How does a protein grip a surface where oily side chains lie among polar and charged ones? Burying the first kind is favorable, while burying the second costs hydration unless a partner makes up for it. We meet this problem on a largely helical site of a Rhizoctonia solani protein containing a reverse transcriptase/retrotransposon-derived RNase H-like domain. Our binder is a nanobody, numbered sequentially along its chain.

The target, possibly one domain of the full protein: MDQKKIEAVTSWPTPKTVKQVQAFLGFVNYLRRFIPNFSSVARPLHNLTRKETTWSWGNLEEAAFQELKVLVTKLPVLIHSNPGLPYYLETDASGVAMGAILSQQGSDNQLHPIAYMSKLFSGAEGNYNTHNKELLAIIKALEEWRIFLEATDKPSRCLQTTAT

The starting nanobody: EVQLVESGGGLVQPGGSLRLSCTASGMTFSNYLMGWYRQAPGNQRELAATIHSSGITIYADSVKGRFTISRDKNTVYLQMNSLKPEDTAVYYCHLFEYSGDSPPRDYWGQGTQVTVSS

Structure prediction before any mutation:
Amino acid sequence: MDQKKIEAVTSWPTPKTVKQVQAFLGFVNYLRRFIPNFSSVARPLHNLTRKETTWSWGNLEEAAFQELKVLVTKLPVLIHSNPGLPYYLETDASGVAMGAILSQQGSDNQLHPIAYMSKLFSGAEGNYNTHNKELLAIIKALEEWRIFLEATDKPSRCLQTTAT
Amino acid sequence: EVQLVESGGGLVQPGGSLRLSCTASGMTFSNYLMGWYRQAPGNQRELAATIHSSGITIYADSVKGRFTISRDKNTVYLQMNSLKPEDTAVYYCHLFEYSGDSPPRDYWGQGTQVTVSS
């Protein structure tokens, strides 16, 4: 992850116009794949960019703006993906949701995140036992990142993580 | 109706090798995980290795670098090298089939004993 891009987001001044909101959203959209629930968090700001919306910056818009800035600072360090290297997948599951991190090993021999996801289990899935939820988390993450995993000619691996 | 047929267990000295195989028939879904879990006496059943229908492999940390899982059509193979006494367990073939439209299907083989002992 380019540290300069993170610092640009955290220091971003509060928008005062639709054009400034669009600029902010355009910039953070680059990070969209790394921010869980990006669309939900960004919704009050996206609503301001709709053609027929009158400009209004209230508590909802300020909360969304600040939450996006906070989420950027809490992201793991992210790197450009390299399809010449294997990917590493980490998953976890709880009673209600799954999460996953897609990573590659950097030159420092440490895993660096490429992408993050989370999903709620749908109705019936919420009632599955722990074993089935853990396996379902793996399958859902593989489906989400199929494009990355199919692009590499190196064997990719899933790192099973303990979740409770 | 899914049937899992396992083979390949046995007794081997430390440092030795074994190859397990498991053939599935009656599979319905194209999105699945197939592989092995193992259970030593007094322990919970734990993942050893599994392979996704896409070819992505998953290994427990305790077997990385020593075990290799592979797939040929409806048969999966577990090549177990550099075996240690702590690998002693019953190894169960496992199939987990998934479709977004129905509950996942979870199938187990009858198990094959692997014993690593001098």
């Amino acid at each position: 992850m380019d540290q300069k891009k993170i610092e640009a987001v955290t220091s971003w001044p509060t928008p005062k116009t639709v054009k400034q909101v669009q600029a902010f959203l355009g910039f953070v959209n680059y990070l969209r794949r790394f921010i869980p629930n990006f669309s939900s968090v960004a919704r009050p700001l996206h609503n301001l960019t709709r053609k027929e919306t009158t400009w209004s910056w209230g508590n909802l818009e300020e909360a969304a703006f600040q939450e996006l800035k906070v989420l950027v600072t809490k992201l793991p360090v992210l790197i450009h993906s390299n399809p010449g290297l294997p990917y590493y997948l980490e998953t976890d599951a709880s009673g209600v949701a799954m999460g996953a991190i897609l990573s590659q090993q950097g030159s420092d021999n440490q895993l660096h995140p490429i992408a993050y996801m989370s999903k709620l289990f749908s109705g019936a899935e919420g009632n599955y036992n722990t074993h089935n939820k853990e396996l379902l988390a793996i399958i859902k993450a593989l489906e989400e990142w199929r494009i990355f995993l199919e692009a590499t000619d190196k064997p990719s691996r899933c790192l099973q993580t303990t979740a409770t | 109706e899914v049937q899992l047929v396992e083979s390949g267990g046995g007794l081997v000295q430390p440092g030795g090798s074994l190859r397990l195989s498991c053939t599935a028939s009656g599979m319905t879904f194209s999105n699945y995980l197939m592989g092995w879990y193992r259970q030593a006496p007094g322990n919970q059943r734990e993942l050893a290795a599994t392979i996704h229908s896409s070819g992505i492999t998953i290994y427990a940390d305790s077997v990385k670098g020593r075990f290799t899982i592979s797939r040929d059509k409806n048969t999966v193979y577990l090549q177990m090298n550099s075996l240690k006494p702590e690998d002693t367990a019953v190894y169960y073939c496992h199939l987990f089939e998934y479709s977004g439209d129905s509950p996942p299907r979870d199938y187990w083989g009858q198990g094959t004993q692997v014993t690593v002992s001098s």

No assay stands behind what follows: the structures are computed, and so is every verdict. Each round is compared with the best design so far, the parent sequence.

## Round 1: positions 57 and 106

We swap the binder's T to P at position 57 and D to Y at position 106, and get a predicted loss. In CDR2, T57 forms a backbone hydrogen bond with target C158; proline, which has no amide hydrogen, only grazes S156 and C158. In CDR3, D106 hydrogen-bonds to target H131, whereas tyrosine rests against N132. Either missing bond could be responsible.

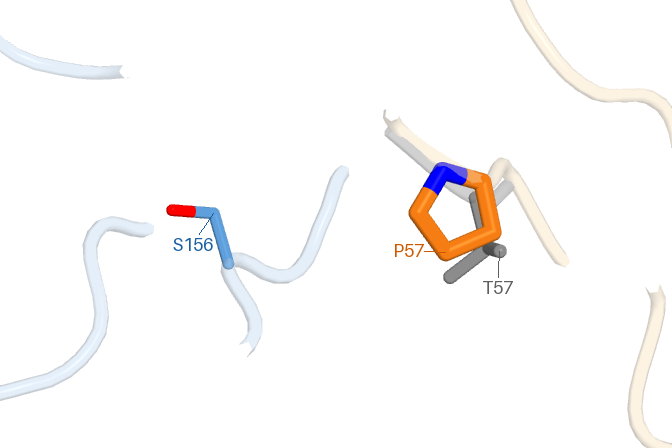
T to P at position 57 beside target S156, with the old side chain gray, the new one orange and the target blue. Each close-up shows one of several predicted models, with close polar atoms joined by dashes; the text goes by what most predictions agree on, which may be fewer bonds.

## Round 2: positions 58 and 104

Swapping I to L at position 58 and P to R at position 104 leaves the prediction about level. The nanobody repositions, and CDR2 residue 58 trades target I138 and C158 for L142 and S156. In CDR3, arginine keeps proline's contact with target Y128 and adds N132. Contacts come and go elsewhere, perhaps cancelling out, and the parent sequence stays.

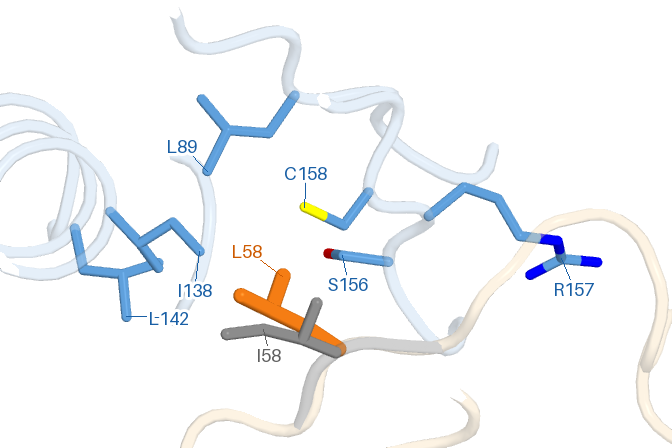
I to L at position 58 near target I138, L142, S156 and C158, with the old binder overlaid on the new pose.

## Round 3: position 106

D to E at position 106 makes no real predicted difference. Glutamate is one methylene longer, but offers the same carboxylate and still hydrogen-bonds to target H131. Either acid seems to serve, and the swap is not kept.

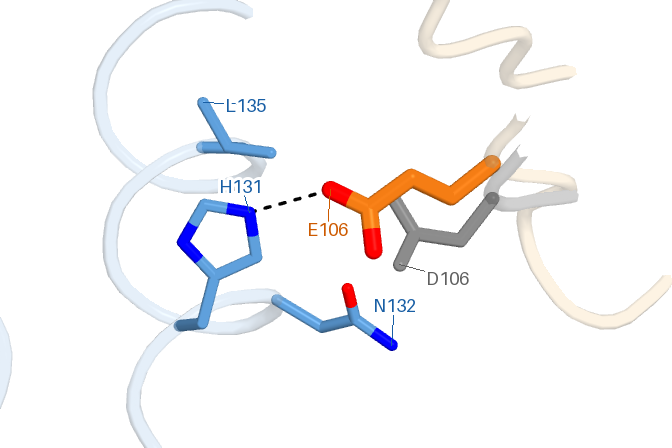
D to E at position 106, with target H131, N132 and L135.

## Round 4: positions 58 and 106

Now we combine I to L at position 58 with D to E at position 106, for a predicted gain. In a shifted pose, L58 gives up target I138, retains C158 and adds L142 and S156, while E106 holds the bond to H131. Binder I56 reaches target E150, H94 meets L135, and the S102 backbone bonds to Y128, although some other contacts go.

Leucine's different branching may suit the new seating, but we never see that swap alone. Both swaps enter the parent sequence.

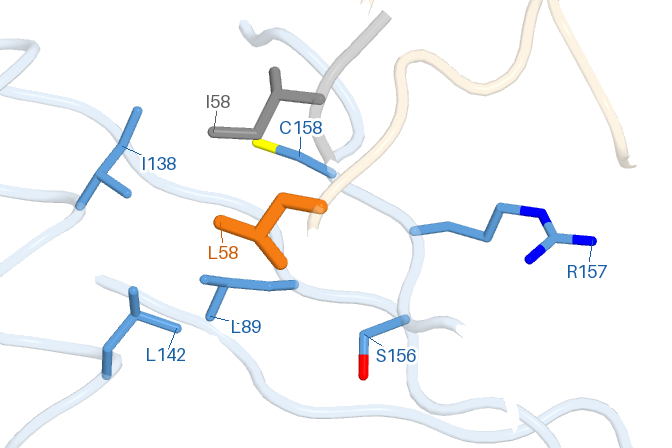
I to L at position 58, with target L89, I138, L142, S156 and C158.

## Round 5: position 33

A predicted loss follows from L to F at position 33, in CDR1. Leucine lies against target I138 and I139, and phenylalanine adds L135. But the pose moves: binder N31 loses its hydrogen bond to target E143, and I56 leaves L149 and E150 for L142 and S156. The ring apparently wins its extra contact at its neighbors' expense.

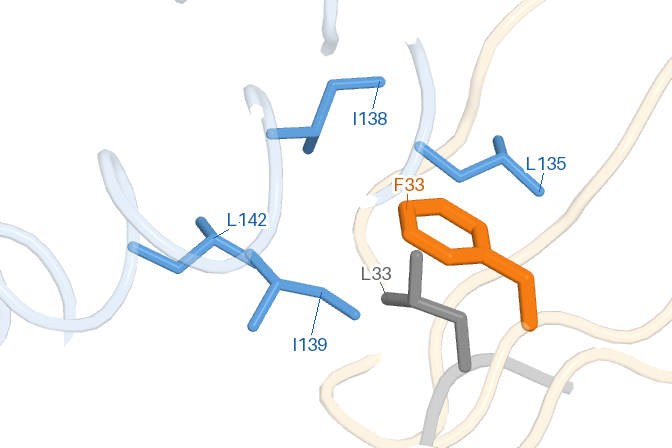
L to F at position 33, facing target L135, I138, I139 and L142.

## Round 6: positions 96 and 106

With F to L at position 96 and E to D at position 106, the predicted loss is large. In the parent sequence, F96 of CDR3 covers target N132, L135 and I139, and E106 bonds to H131. The variant has no reliable placement to inspect. Since the two acids behaved alike earlier, suspicion falls on removing the ring, though this pair cannot prove it.

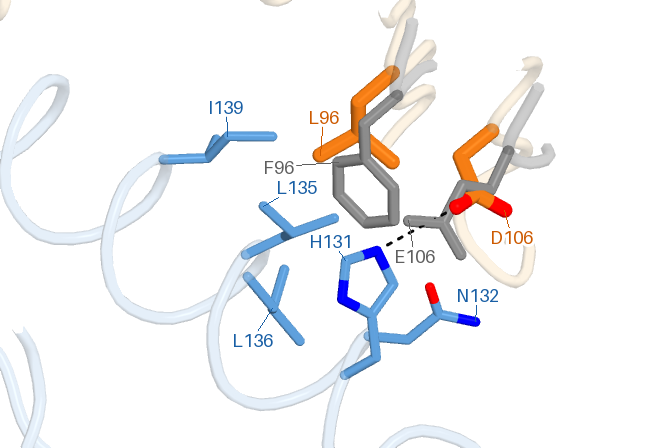
F to L at position 96 and E to D at position 106, with target H131, N132, L135 and I139.

## Round 7: positions 33 and 52

Next come L to V at position 33 and H to V at position 52, together a predicted loss. V33 keeps target I139 but loses I138. In CDR2, H52 sits against target L142, which valine hardly reaches. Hydrogen bonds from binder N31 to E143 and Y98 to E125 also disappear. The shorter side chains probably underfill the interface, but we cannot divide the blame.

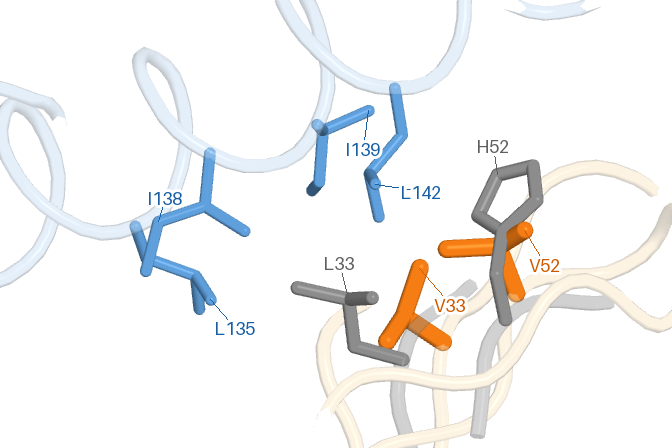
L to V at position 33 and H to V at position 52, with target I138, I139 and L142.

## Round 8: position 104

The prediction holds steady for P to N at position 104. Proline leans on target Y128 and N132; asparagine lets go of Y128 and hydrogen-bonds to N132. That looks like an even exchange, and proline stays.

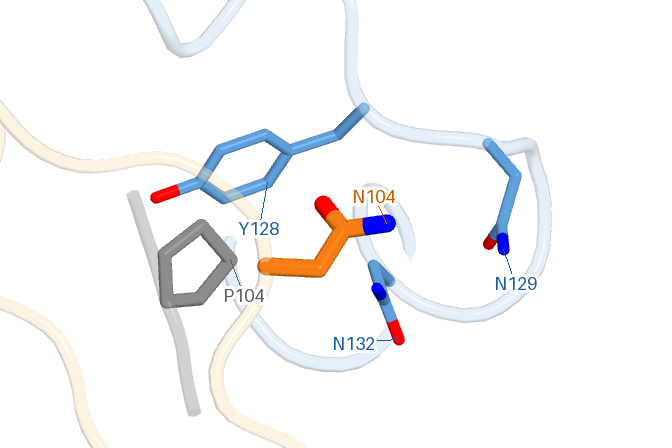
P to N at position 104, with target Y128, N129 and N132.

## Round 9: positions 33 and 96

L to W at position 33 and F to W at position 96 bring a steep predicted loss. The original side chains share target I139, with I138 and L135 on either side. Two indoles may overcrowd that patch, but without a trustworthy pose this remains a guess.

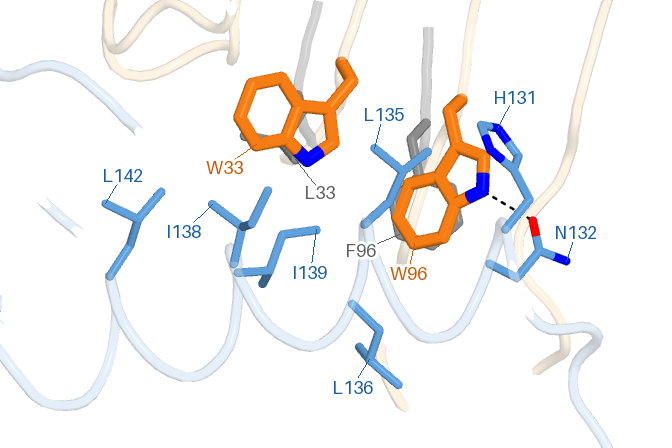
L to W at position 33 and F to W at position 96, with target L135, I138 and I139.

## Round 10: position 104

For P to F at position 104, we see a predicted loss. The binder shifts, and residue 104 abandons target Y128 and N132, merely brushing L142 and C158. Arginine and asparagine both stayed with N132, so a bulky nonpolar ring may fit that spot poorly.

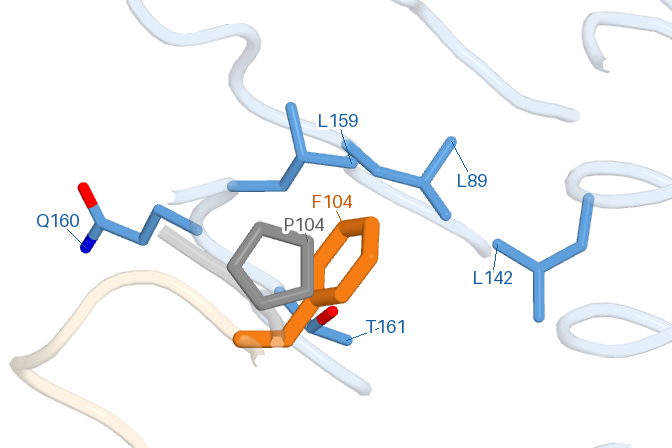
P to F at position 104 near target L89, L142 and L159, with the old binder overlaid on the new pose.

## Round 11: positions 59 and 106

Pairing Y to I at position 59 with E to Y at position 106 yields a predicted loss. Isoleucine preserves this CDR2 position's contact with target P155 and its backbone bonds to S156 and C158. Y106 still bonds to H131 and also presses against it and L135, so local contacts do not explain the result. Farther off, binder H94 loses L135 and S102 loses its bond to Y128, which may contribute.

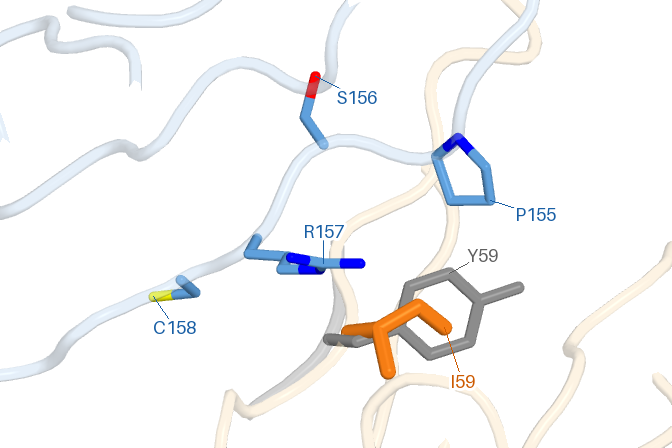
Y to I at position 59, alongside target P155, S156, R157 and C158.

## Round 12: position 96

On its own, F to R at position 96 causes a large predicted loss. The contacts with target N132, L135 and I139 give way to no dependable arrangement at all. A charge is presumably costly on this mostly oily patch. Taken with the leucine and tryptophan variants, this suggests that shape matters as well.

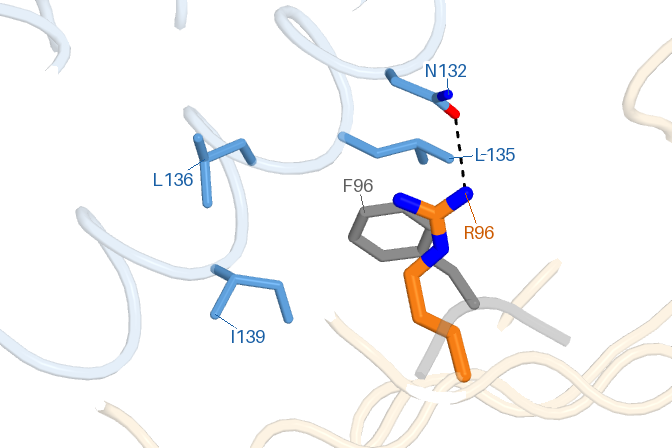
F to R at position 96, with target N132, L135, L136 and I139.

## Round 13: positions 33 and 98

Here the swaps are L to Y at position 33 and Y to H at position 98, and the predicted loss is severe. Y98 of CDR3 ordinarily lies on target L136 and I139 and hydrogen-bonds to E125. Histidine may be too short for both jobs, and tyrosine may crowd I138 and I139. No convincing pose emerges to distinguish these ideas.

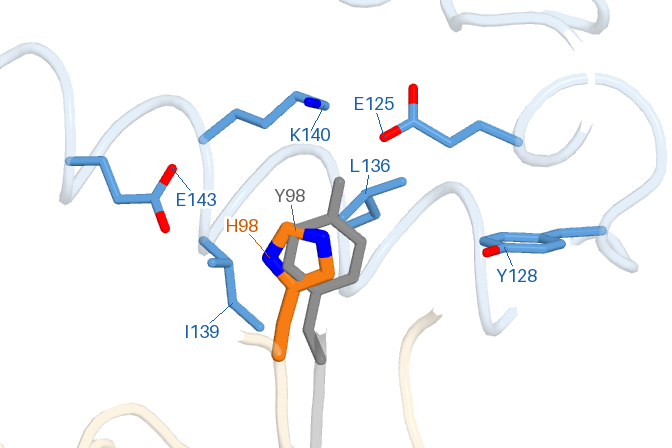
Y to H at position 98, with target E125, Y128, L136 and I139.

## Round 14: position 56

I to N at position 56 produces a major predicted loss. Isoleucine nestles against target L149 and E150; asparagine only skims those residues and L142 as the pose moves. Their sizes are similar, so CDR2 probably needs nonpolar surface here.

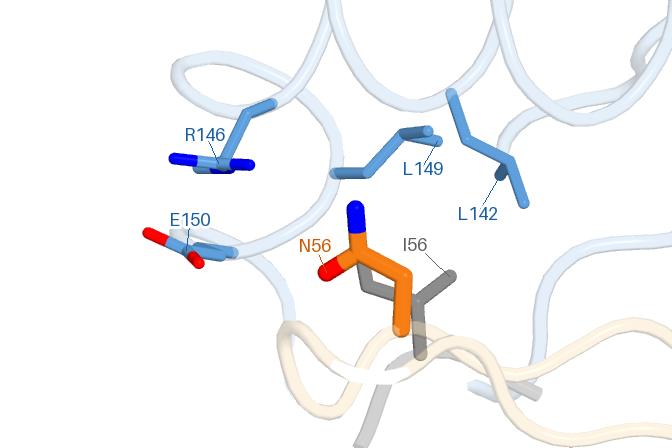
I to N at position 56, with target L142, R146, L149 and E150.

## Round 15: position 57

T to A at position 57 gives a predicted gain. Threonine by now makes only glancing contact with target P155 and S156, and alanine just grazes S156. Binder Y98 adds packing against target E125, but the contacts offer no clear explanation. Alanine is carried forward.

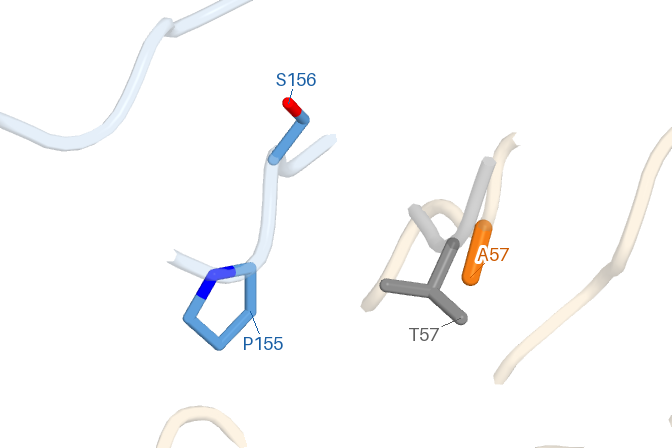
T to A at position 57, beside target P155 and S156.

## What the site asks for

The best design carries A57, L58 and E106. It is a large predicted gain over the start, with an interface modelled at moderate confidence.

Its sequence: EVQLVESGGGLVQPGGSLRLSCTASGMTFSNYLMGWYRQAPGNQRELAATIHSSGIALYADSVKGRFTISRDKNTVYLQMNSLKPEDTAVYYCHLFEYSGDSPPREYWGQGTQVTVSS

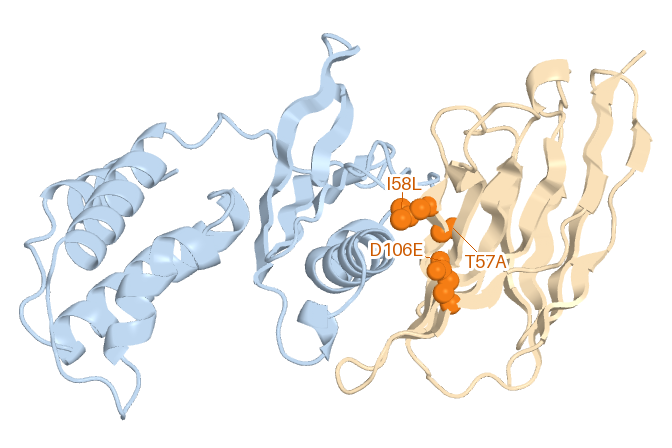
The final complex, with the target pale blue, the binder pale orange and side chains that differ from the start as orange spheres.

The predictions favor a closely fitted hydrophobic center. Binder F96 covers target L135 and I139, L33 meets I138 and I139, and H52 touches I139 and L142. In CDR2, they favor nonpolar I56 against target L149, L58 against L89, L142 and C158, and a small alanine at 57, while the Y59 backbone pairs with C158.

Around that center, the favored design supplies polar partners: binder N31 for target E143, Y98 for E125, and an acid at 106 for H131. Position 104 accepts proline or asparagine.

The clearest things to avoid are arginine at 96, asparagine at 56, and phenylalanine at 33 or 104. Tyrosine at 106 and valine at 33 and 52 are also suspect, though seen only in paired swaps. On this surface, an added contact is worth judging by what it does to the rest of the predicted fit.